# Nanobody design against a Granulicatella balaenopterae DUF1033 domain-containing protein

Target, the DUF1033 domain-containing protein: MFQVKVMRGYSEPWWFFEDWQEDVINSQSYQGLATAKIAFNQLKEEYKVQFDHMKAKNNYCIAFWNDNDIEFCEECDDDVQIFTGILIVDQNNQLVIEKEVGEKSVKES

Starting nanobody, numbered sequentially along the chain: QVQLQESGGGLVQAGGSLRLSCAASERTFRLYAVGWFRQAPGREREFLAQIFWVGSRTYYAESVKDRTTISRDNAKNTVYLEMNNLNADDTGIYFCAARRGPGGDAPEDFDYWGQGTQVTVSS

Here is the predicted structure of the unmutated complex.
Amino acid sequence: MFQVKVMRGYSEPWWFFEDWQEDVINSQSYQGLATAKIAFNQLKEEYKVQFDHMKAKNNYCIAFWNDNDIEFCEECDDDVQIFTGILIVDQNNQLVIEKEVGEKSVKES
Amino acid sequence: QVQLQESGGGLVQAGGSLRLSCAASERTFRLYAVGWFRQAPGREREFLAQIFWVGSRTYYAESVKDRTTISRDNAKNTVYLEMNNLNADDTGIYFCAARRGPGGDAPEDFDYWGQGTQVTVSS
């Protein structure tokens, strides 16, 4: 079982602070990784149009933002940048990481 | 735009602790994520810890997380690094760095850097 999650908050999705799940605003479950990847890629393409900026940490952990999406942060006593993140996690809430194809030709020997 | 000044370096005995400060010139410093890095002679800068603008959020390099604490005092525009149980491998120049924008734990993700403070661990 895999979940595609959408996060919204003061930080990119790849930090996994102890309270990171408080930033999750949507989560969809999928029986297989292949189906989760399709759903993730559809969100990725939609968000690439919706947001001016993106940064990926891994294939399935991406932050999106617009410069004008800011909110007042009481703890900060000022306005902060808001990020929208998308990621795939497994049943243990561990990030799904996929190695790039092609790098293995050097390491196969 | 932001000027950073590290302090608290010097000679420390093995098994001891370091306590470093990173003071900033501007009150907007509270909006910055602040990281600590170190550079041993002949090595690349190594990420140690990062504290975010939400002060309860911290991130540590795996190699040091069991003995390292990063904290901030926004009233003083200062970020602190404490590291315990030092050994000779901890010798190097320690830098604080700040970023306001998105980033990670690599040096190129940080926009402003202090000049560094030397920490030397003797046996």

All structures and binding outcomes here are computed predictions, not assay results.

## Mutant 1: Arg57His, Asp105Gly

Binder Arg57 in CDR2 forms salt bridges with target Asp19 and Asp23, hydrogen-bonds to Ser11 and rests against Phe17. In CDR3, Asp105 pairs with target Lys57.

The mutant comes out behind the starting design in the prediction. It has no reliable modelled pose, but removing charges that complement the target is a plausible cause.

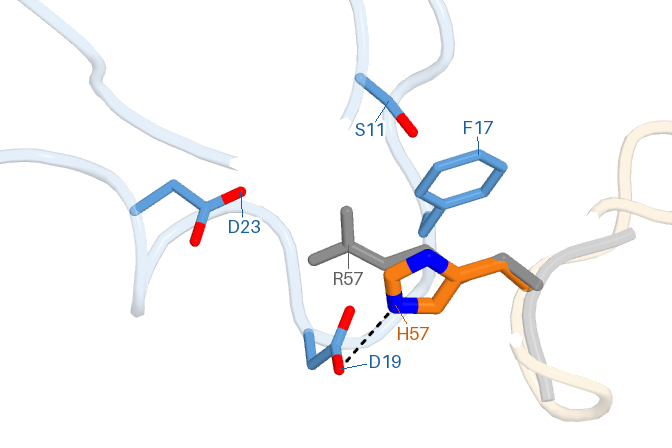
Arg57His near target Ser11, Phe17, Asp19 and Asp23, with the old side chain gray, the new one orange and target residues blue. In every panel, a dashed line is a polar contact in that particular model; only those that persist from model to model count as bonds in the text.

## Mutant 2: Phe52Leu, Gly55Ser, Tyr59Gln

In CDR2, Phe52 lies against target Trp15 and Phe17, Tyr59 also meets Trp15, and the Gly55 backbone hydrogen-bonds to target Glu75.

Computed binding goes down. The binder cannot be placed with confidence, so lost aromatic packing around target Trp15 is only a possible explanation.

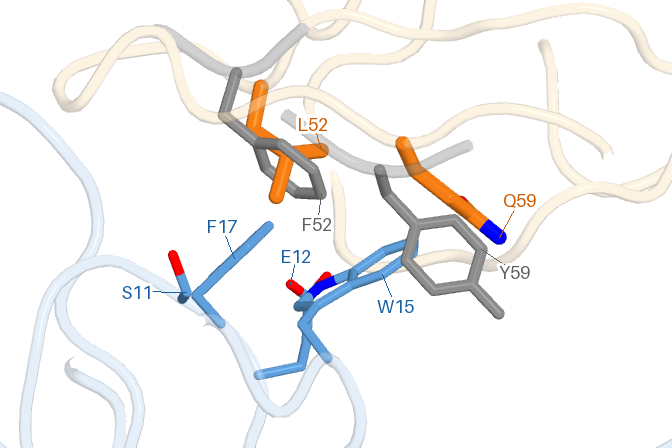
Phe52Leu and Tyr59Gln beside target Trp15 and Phe17.

## Mutant 3: Phe52Gly, Gly104Val

Binder Phe52 covers target Trp15 and Phe17, while Gly104 in CDR3 only grazes target Trp15 and Lys55.

This pair underperforms in silico, with no dependable pose. Glycine may leave a hole where the ring sat, and valine may restrict the loop.

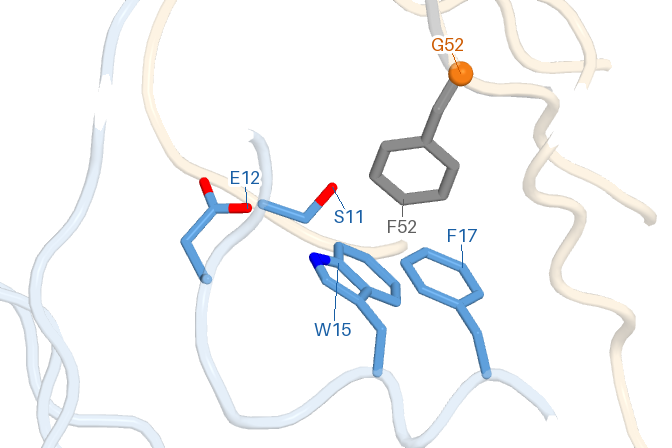
Phe52Gly laid onto the earlier pose, near target Trp15 and Phe17.

## Mutant 4: Phe52Ser, Val54Leu, Pro102Ala

Binder Phe52 contacts target Trp15 and Phe17, Val54 meets target Tyr10 and Glu75, and Pro102 sits against target Trp65 and Phe83.

The combination is computed to be unfavorable. Its geometry is uncertain, though serine and alanine would offer less nonpolar surface to the target's rings.

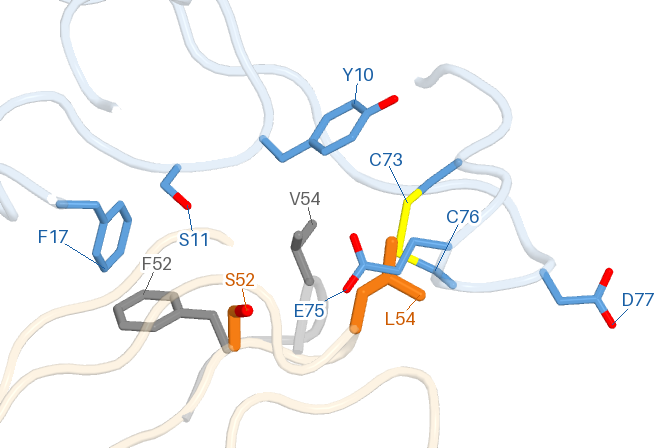
Val54Leu and Phe52Ser laid onto the earlier pose, near target Tyr10, Phe17 and Glu75.

## Mutant 5: Trp53Phe, Arg57Tyr, Tyr59Met

Within CDR2, Trp53 leans on target Cys76 and Val80, Arg57 pairs with target Asp19 and Asp23, and Tyr59 contacts target Trp15.

These changes are predicted to diminish binding, and no clear pose emerges. Tyrosine cannot replace arginine's salt bridges, which may be part of the cost.

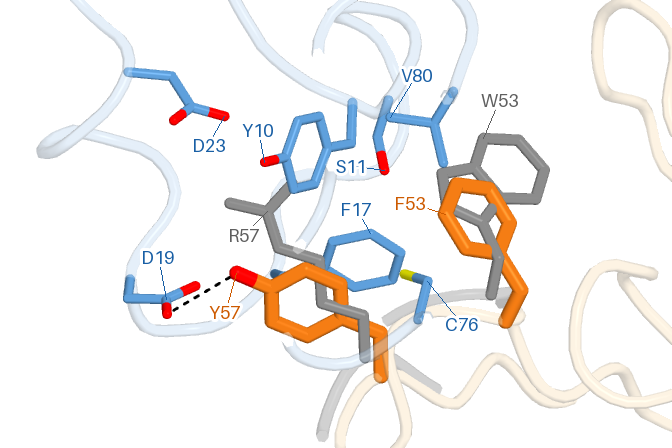
Arg57Tyr and Trp53Phe with target Asp19, Asp23, Cys76 and Val80.

## Mutant 6: Gly103Met, Asp109Glu

In CDR3, the Gly103 backbone hydrogen-bonds to target Glu12, and Asp109 forms a salt bridge with target Lys55.

The prediction puts this mutant behind the starting design, without a trustworthy pose. Position 103 may need glycine's small size or backbone freedom.

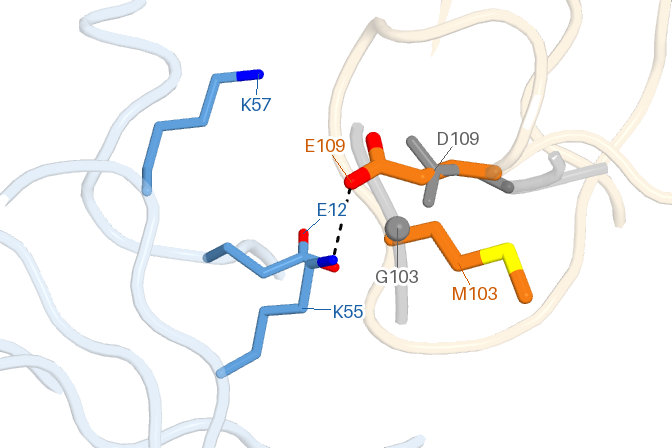
Gly103Met and Asp109Glu near target Glu12, Lys55 and Lys57.

## Mutant 7: Trp53Arg, Gly55Arg

Binder Trp53 makes nonpolar contact with target Cys76 and Val80, and Gly55 reaches target Glu75 through its backbone.

Computed binding goes up, making this the best design so far. Arg53 forms a salt bridge with target Asp78 and a hydrogen bond to the Asp79 backbone. Arg55 keeps the Glu75 bond and pairs with target Asp19 and Glu22. Binder Gly103 also gains a backbone hydrogen bond to target Trp14. Long, positive side chains probably suit this acidic surface, though neither change can be credited alone.

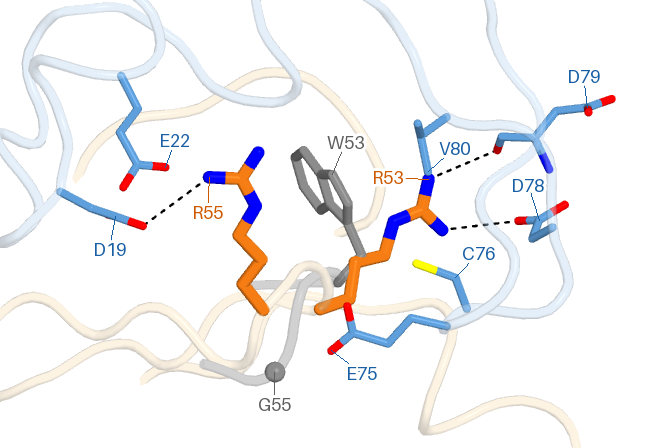
Trp53Arg and Gly55Arg among target Asp19, Glu22, Glu75, Asp78 and Asp79.

## Mutant 8: Tyr59Asp, Asp105Ser

Binder Tyr59 rests on target Trp15, and Asp105 pairs with target Lys57.

This mutant comes out far behind in the prediction and has no convincing pose. Aspartate at 59 removes a ring and brings negative charge toward an acidic target, while serine at 105 cannot form a salt bridge. Either could hurt.

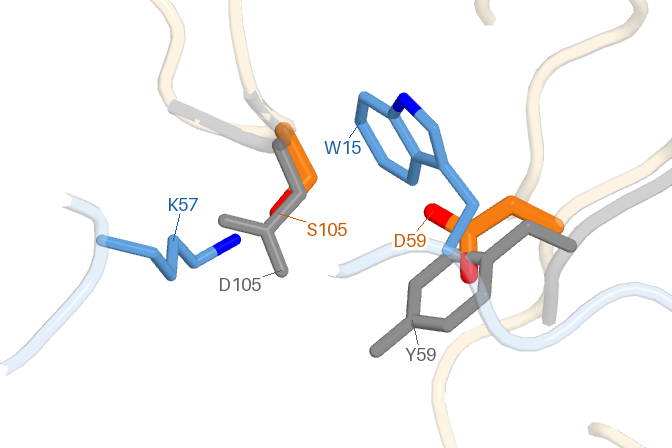
Asp105Ser and Tyr59Asp with target Trp15 and Lys57.

## Mutant 9: Phe29Ser, Pro102Ile

Phe29 in CDR1 has no persistent target contact. Pro102 in CDR3 lies against target Trp65 and Phe83.

The pair is predicted to boost binding, and both changes carry forward. Ser29 touches target Cys76, Ile102 keeps the aromatic contacts and adds target Glu12, and binder Tyr32 hydrogen-bonds to that glutamate. The added contact apparently outweighs what binder Leu31, Gly103 and Asp109 lose with target Asp78, Trp14 and Lys55, respectively.

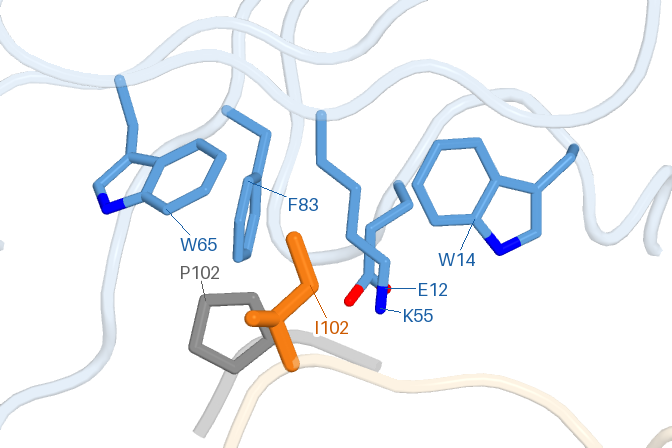
Pro102Ile against target Glu12, Trp65 and Phe83.

## Mutant 10: Arg27Lys, Val54Leu, Arg57Ile

Arg27 in CDR1 pairs with target Asp77. In CDR2, Val54 touches target Tyr10, and Arg57 engages target Phe17, Asp19 and Asp23.

Computed binding drops sharply. Leu54 and Ile57 keep the packing, but the salt bridges from 57 vanish and Lys27 only brushes Asp77. Those lost charge pairs likely matter more than the restored bridge from binder Asp109 to target Lys55.

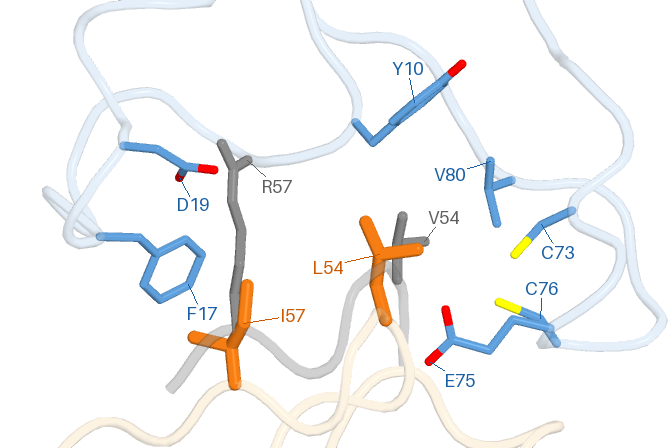
Val54Leu and Arg57Ile near target Tyr10, Phe17 and Asp19.

## Mutant 11: Tyr32Pro, Val54Glu, Ser56Gly

Binder Tyr32 hydrogen-bonds to target Glu12, Val54 contacts target Tyr10, and Ser56 has no lasting partner on the target.

The mutant outperforms in silico and becomes the best design so far. Pro32 and Gly56 make no steady contact, and Glu54 still meets Tyr10 but sits near the like charge of target Asp23. Binder Arg53 trades its bond to the target Asp79 backbone for contact with Val80. These contacts do not explain the gain.

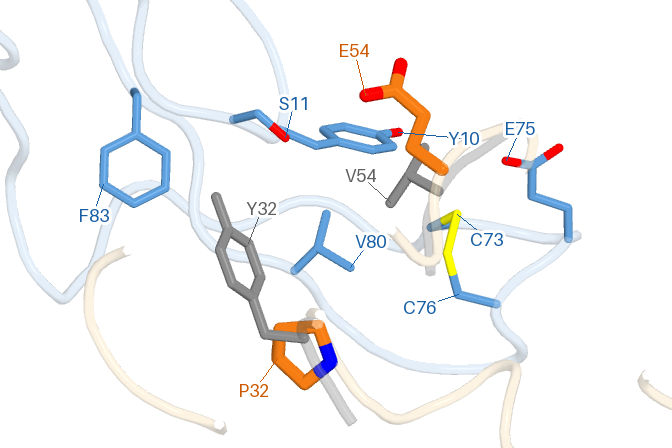
Val54Glu and Tyr32Pro with target Tyr10, Glu75 and Phe83.

## Mutant 12: Gly103His, Asp105Arg

Binder Gly103 bonds through its backbone to target Glu12, while Asp105 now only skims target Trp15 and Lys57.

The result is computed to be strongly unfavorable, and the pose is unresolved. Histidine may crowd the loop, and arginine may be repelled by the nearby target lysines.

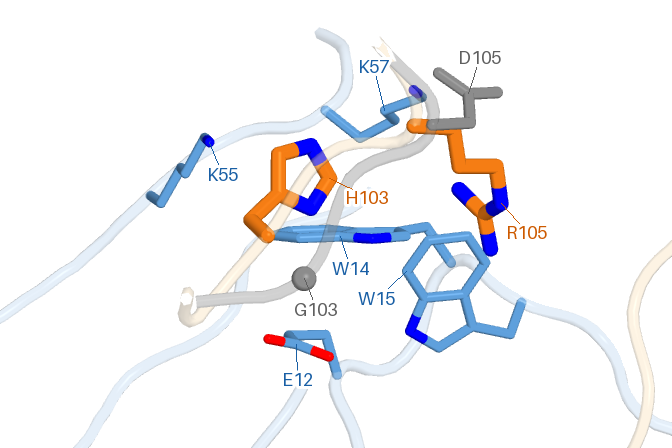
Gly103His and Asp105Arg laid onto the earlier pose, near target Glu12, Trp15 and Lys57.

## Mutant 13: Ile102Trp, Asp109Tyr

In the best design so far, Ile102 fits against target Glu12, Lys55 and Trp65, and Asp109 has no stable target contact.

This mutant underperforms by a wide margin in silico. Trp102 adds contact with target Trp14 and Phe83, and Tyr109 hydrogen-bonds to target Lys55. However, binder Ser29 and Arg53 lose their packing with target Cys76 and Val80, and Arg30 loses its bond to the target Asp77 backbone. Extra bulk in CDR3 may shift the other loops.

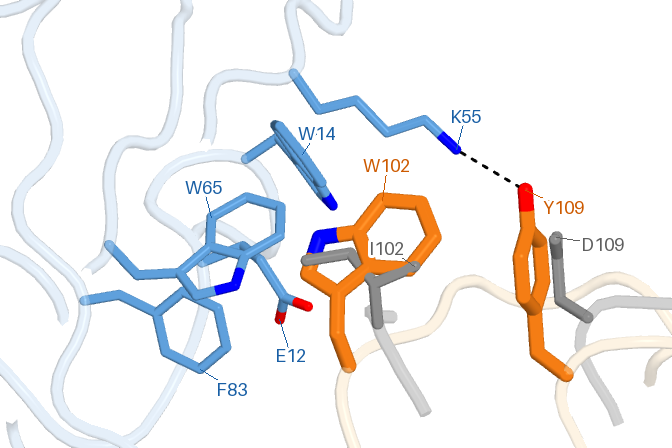
Ile102Trp and Asp109Tyr beside target Trp14, Lys55, Trp65 and Phe83.

## Mutant 14: Gln50Tyr, Arg55Lys, Asp105Ser

Binder Gln50 rests on target Trp15, Arg55 now pairs with target Asp19, Glu22 and Asp23, and Asp105 lightly contacts target Trp15 and Lys57.

The changes are predicted to diminish binding greatly. Tyr50 and Ser105 stay by Trp15. Binder Lys55 keeps the backbone bond to target Glu75 but bridges only to Glu22. Arginine's broad guanidinium group probably spans this acidic cluster better, and a new bridge from binder Arg99 to target Glu12 does not appear to compensate.

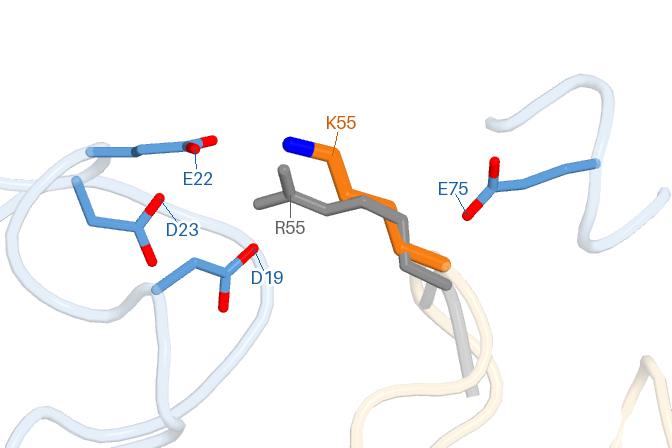
Arg55Lys facing target Asp19, Glu22, Asp23 and Glu75.

## Mutant 15: Arg27Leu, Phe52Tyr

Binder Arg27 forms a salt bridge with target Asp77, and Phe52 nestles against target Trp15 and Phe17.

Computed binding goes down steeply, although Tyr52 keeps its packing and adds hydrogen bonds to target Glu12 and Trp15. Leu27 makes no lasting contact, binder Arg30 also loses its bridge to Asp77, and Glu54 approaches the like charge of target Glu75. Poorer charge pairing may outweigh the new bonds.

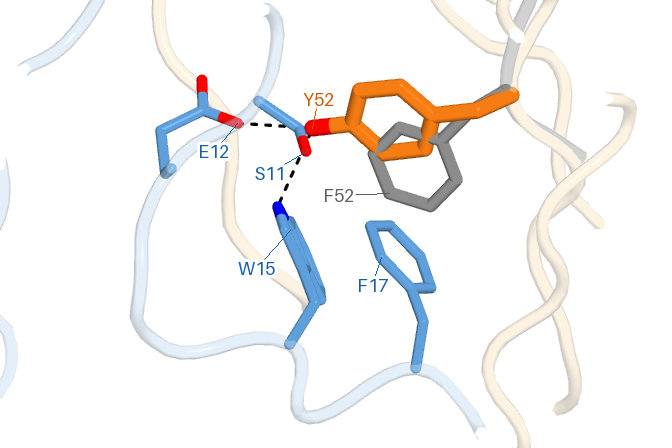
Phe52Tyr among target Ser11, Glu12, Trp15 and Phe17.

## Mutant 16: Arg30Val, Glu54Leu

Binder Arg30 holds target Asp77 by a salt bridge and a bond to its backbone, and touches Asp78. Binder Glu54 contacts target Tyr10, close to Asp23.

The mutant comes out behind in the prediction. Leu54 removes the like-charge pairing and adds contact with target Cys76, but Val30 hardly reaches the target, and binder Arg55 loses target Glu22. Losing the CDR1 anchor likely costs more than any relief at 54.

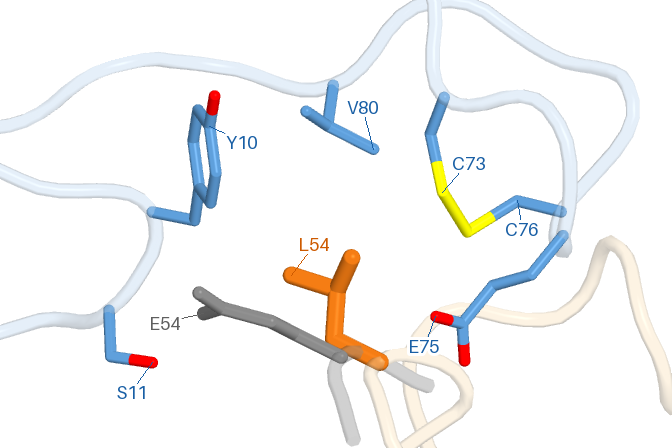
Glu54Leu near target Tyr10, Glu75 and Cys76.

## Mutant 17: Arg55Gly, Arg99Tyr, Ile102Pro

Binder positions 55 and 102 return to their starting residues. Arg55 pairs with target Asp19, Glu22 and Asp23, Ile102 meets target Glu12, Lys55 and Trp65, and Arg99 grazes target Trp15.

Together the changes are computed to be unfavorable. Gly55 retains only its backbone bond to target Glu75, and Tyr99 remains peripheral. Binder Pro102, Gly103 and Asp109 gain polar contacts with target Lys55, which seemingly cannot replace the arginine's salt bridges.

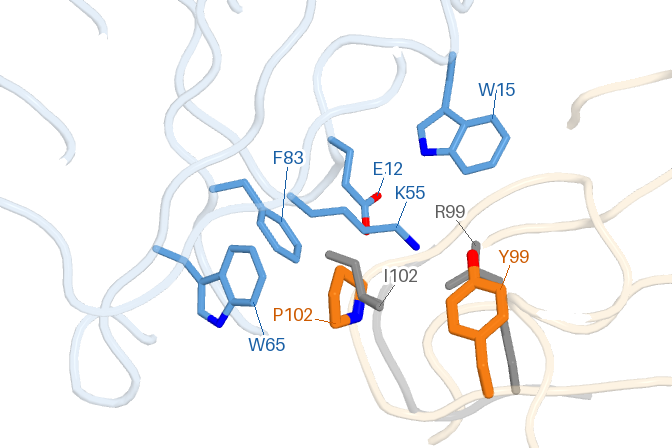
Ile102Pro and Arg99Tyr with target Trp15, Lys55, Trp65 and Phe83.

## Mutant 18: Phe52Ile, Asp105Leu

Binder Phe52 sits on target Trp15 and Phe17, and Asp105 makes glancing contact with target Trp15 and Lys57.

The prediction puts this mutant far behind, with no reliable pose. Branched isoleucine may fit the aromatic patch less well than a flat ring, though Leu105 could also contribute.

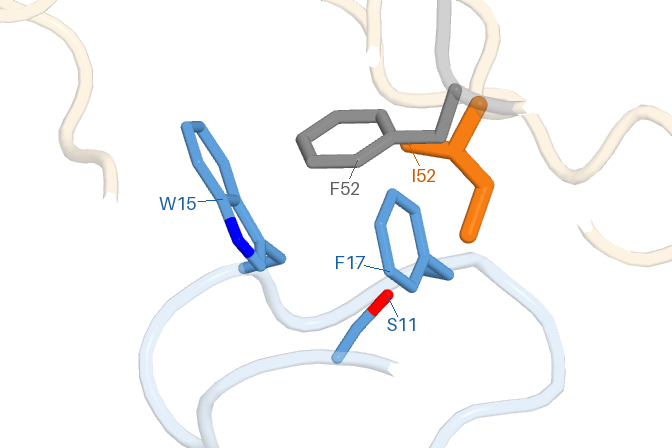
Phe52Ile beside target Ser11, Trp15 and Phe17.

## What the predictions favor

The best design overall is mutant 11, which carries Phe29Ser, Tyr32Pro, Trp53Arg, Val54Glu, Gly55Arg, Ser56Gly and Pro102Ile. It comes out far ahead of the start in the prediction, with a confidently modelled interface.

Its sequence: QVQLQESGGGLVQAGGSLRLSCAASERTSRLPAVGWFRQAPGREREFLAQIFRERGRTYYAESVKDRTTISRDNAKNTVYLEMNNLNADDTGIYFCAARRGIGGDAPEDFDYWGQGTQVTVSS

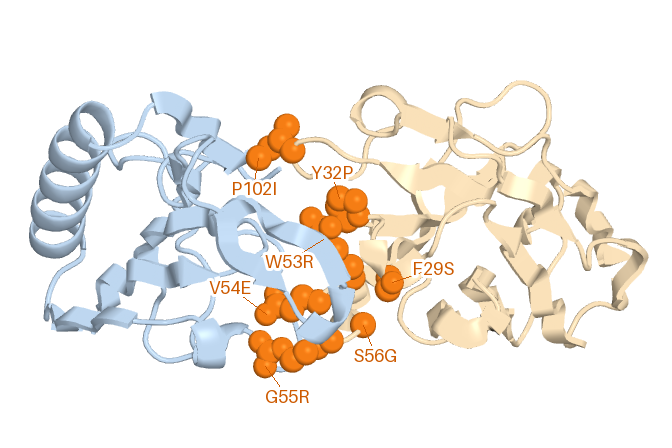
The final complex, with the target pale blue, the binder pale orange and side chains that differ from the start as orange spheres.

Every mutant combines changes, so preferences at single positions are inferences. Above all, the predictions favor arginines facing the target's acidic patches: binder Arg27 and Arg30 at target Asp77, Arg53 at target Asp78, and Arg55 and Arg57 at the target's Asp19, Glu22 and Asp23 cluster.

They also favor well-fitted packing, with binder Phe52 on target Trp15 and Phe17, Tyr59 and Gln50 on that same tryptophan, and a medium-sized nonpolar residue such as Ile102 against target Trp65. Glycine appears to suit binder position 103, whose backbone bonds to target Glu12.

The predictions argue against replacing those arginines, even with lysine, swapping out Phe52 or Tyr59, and putting tryptophan at 102 or a large side chain at 103. Every mutant that replaces Asp105 also falls behind, despite its light contact in the final model. Extra contacts in one loop seem to help little when they cost the arginines their hold on the target.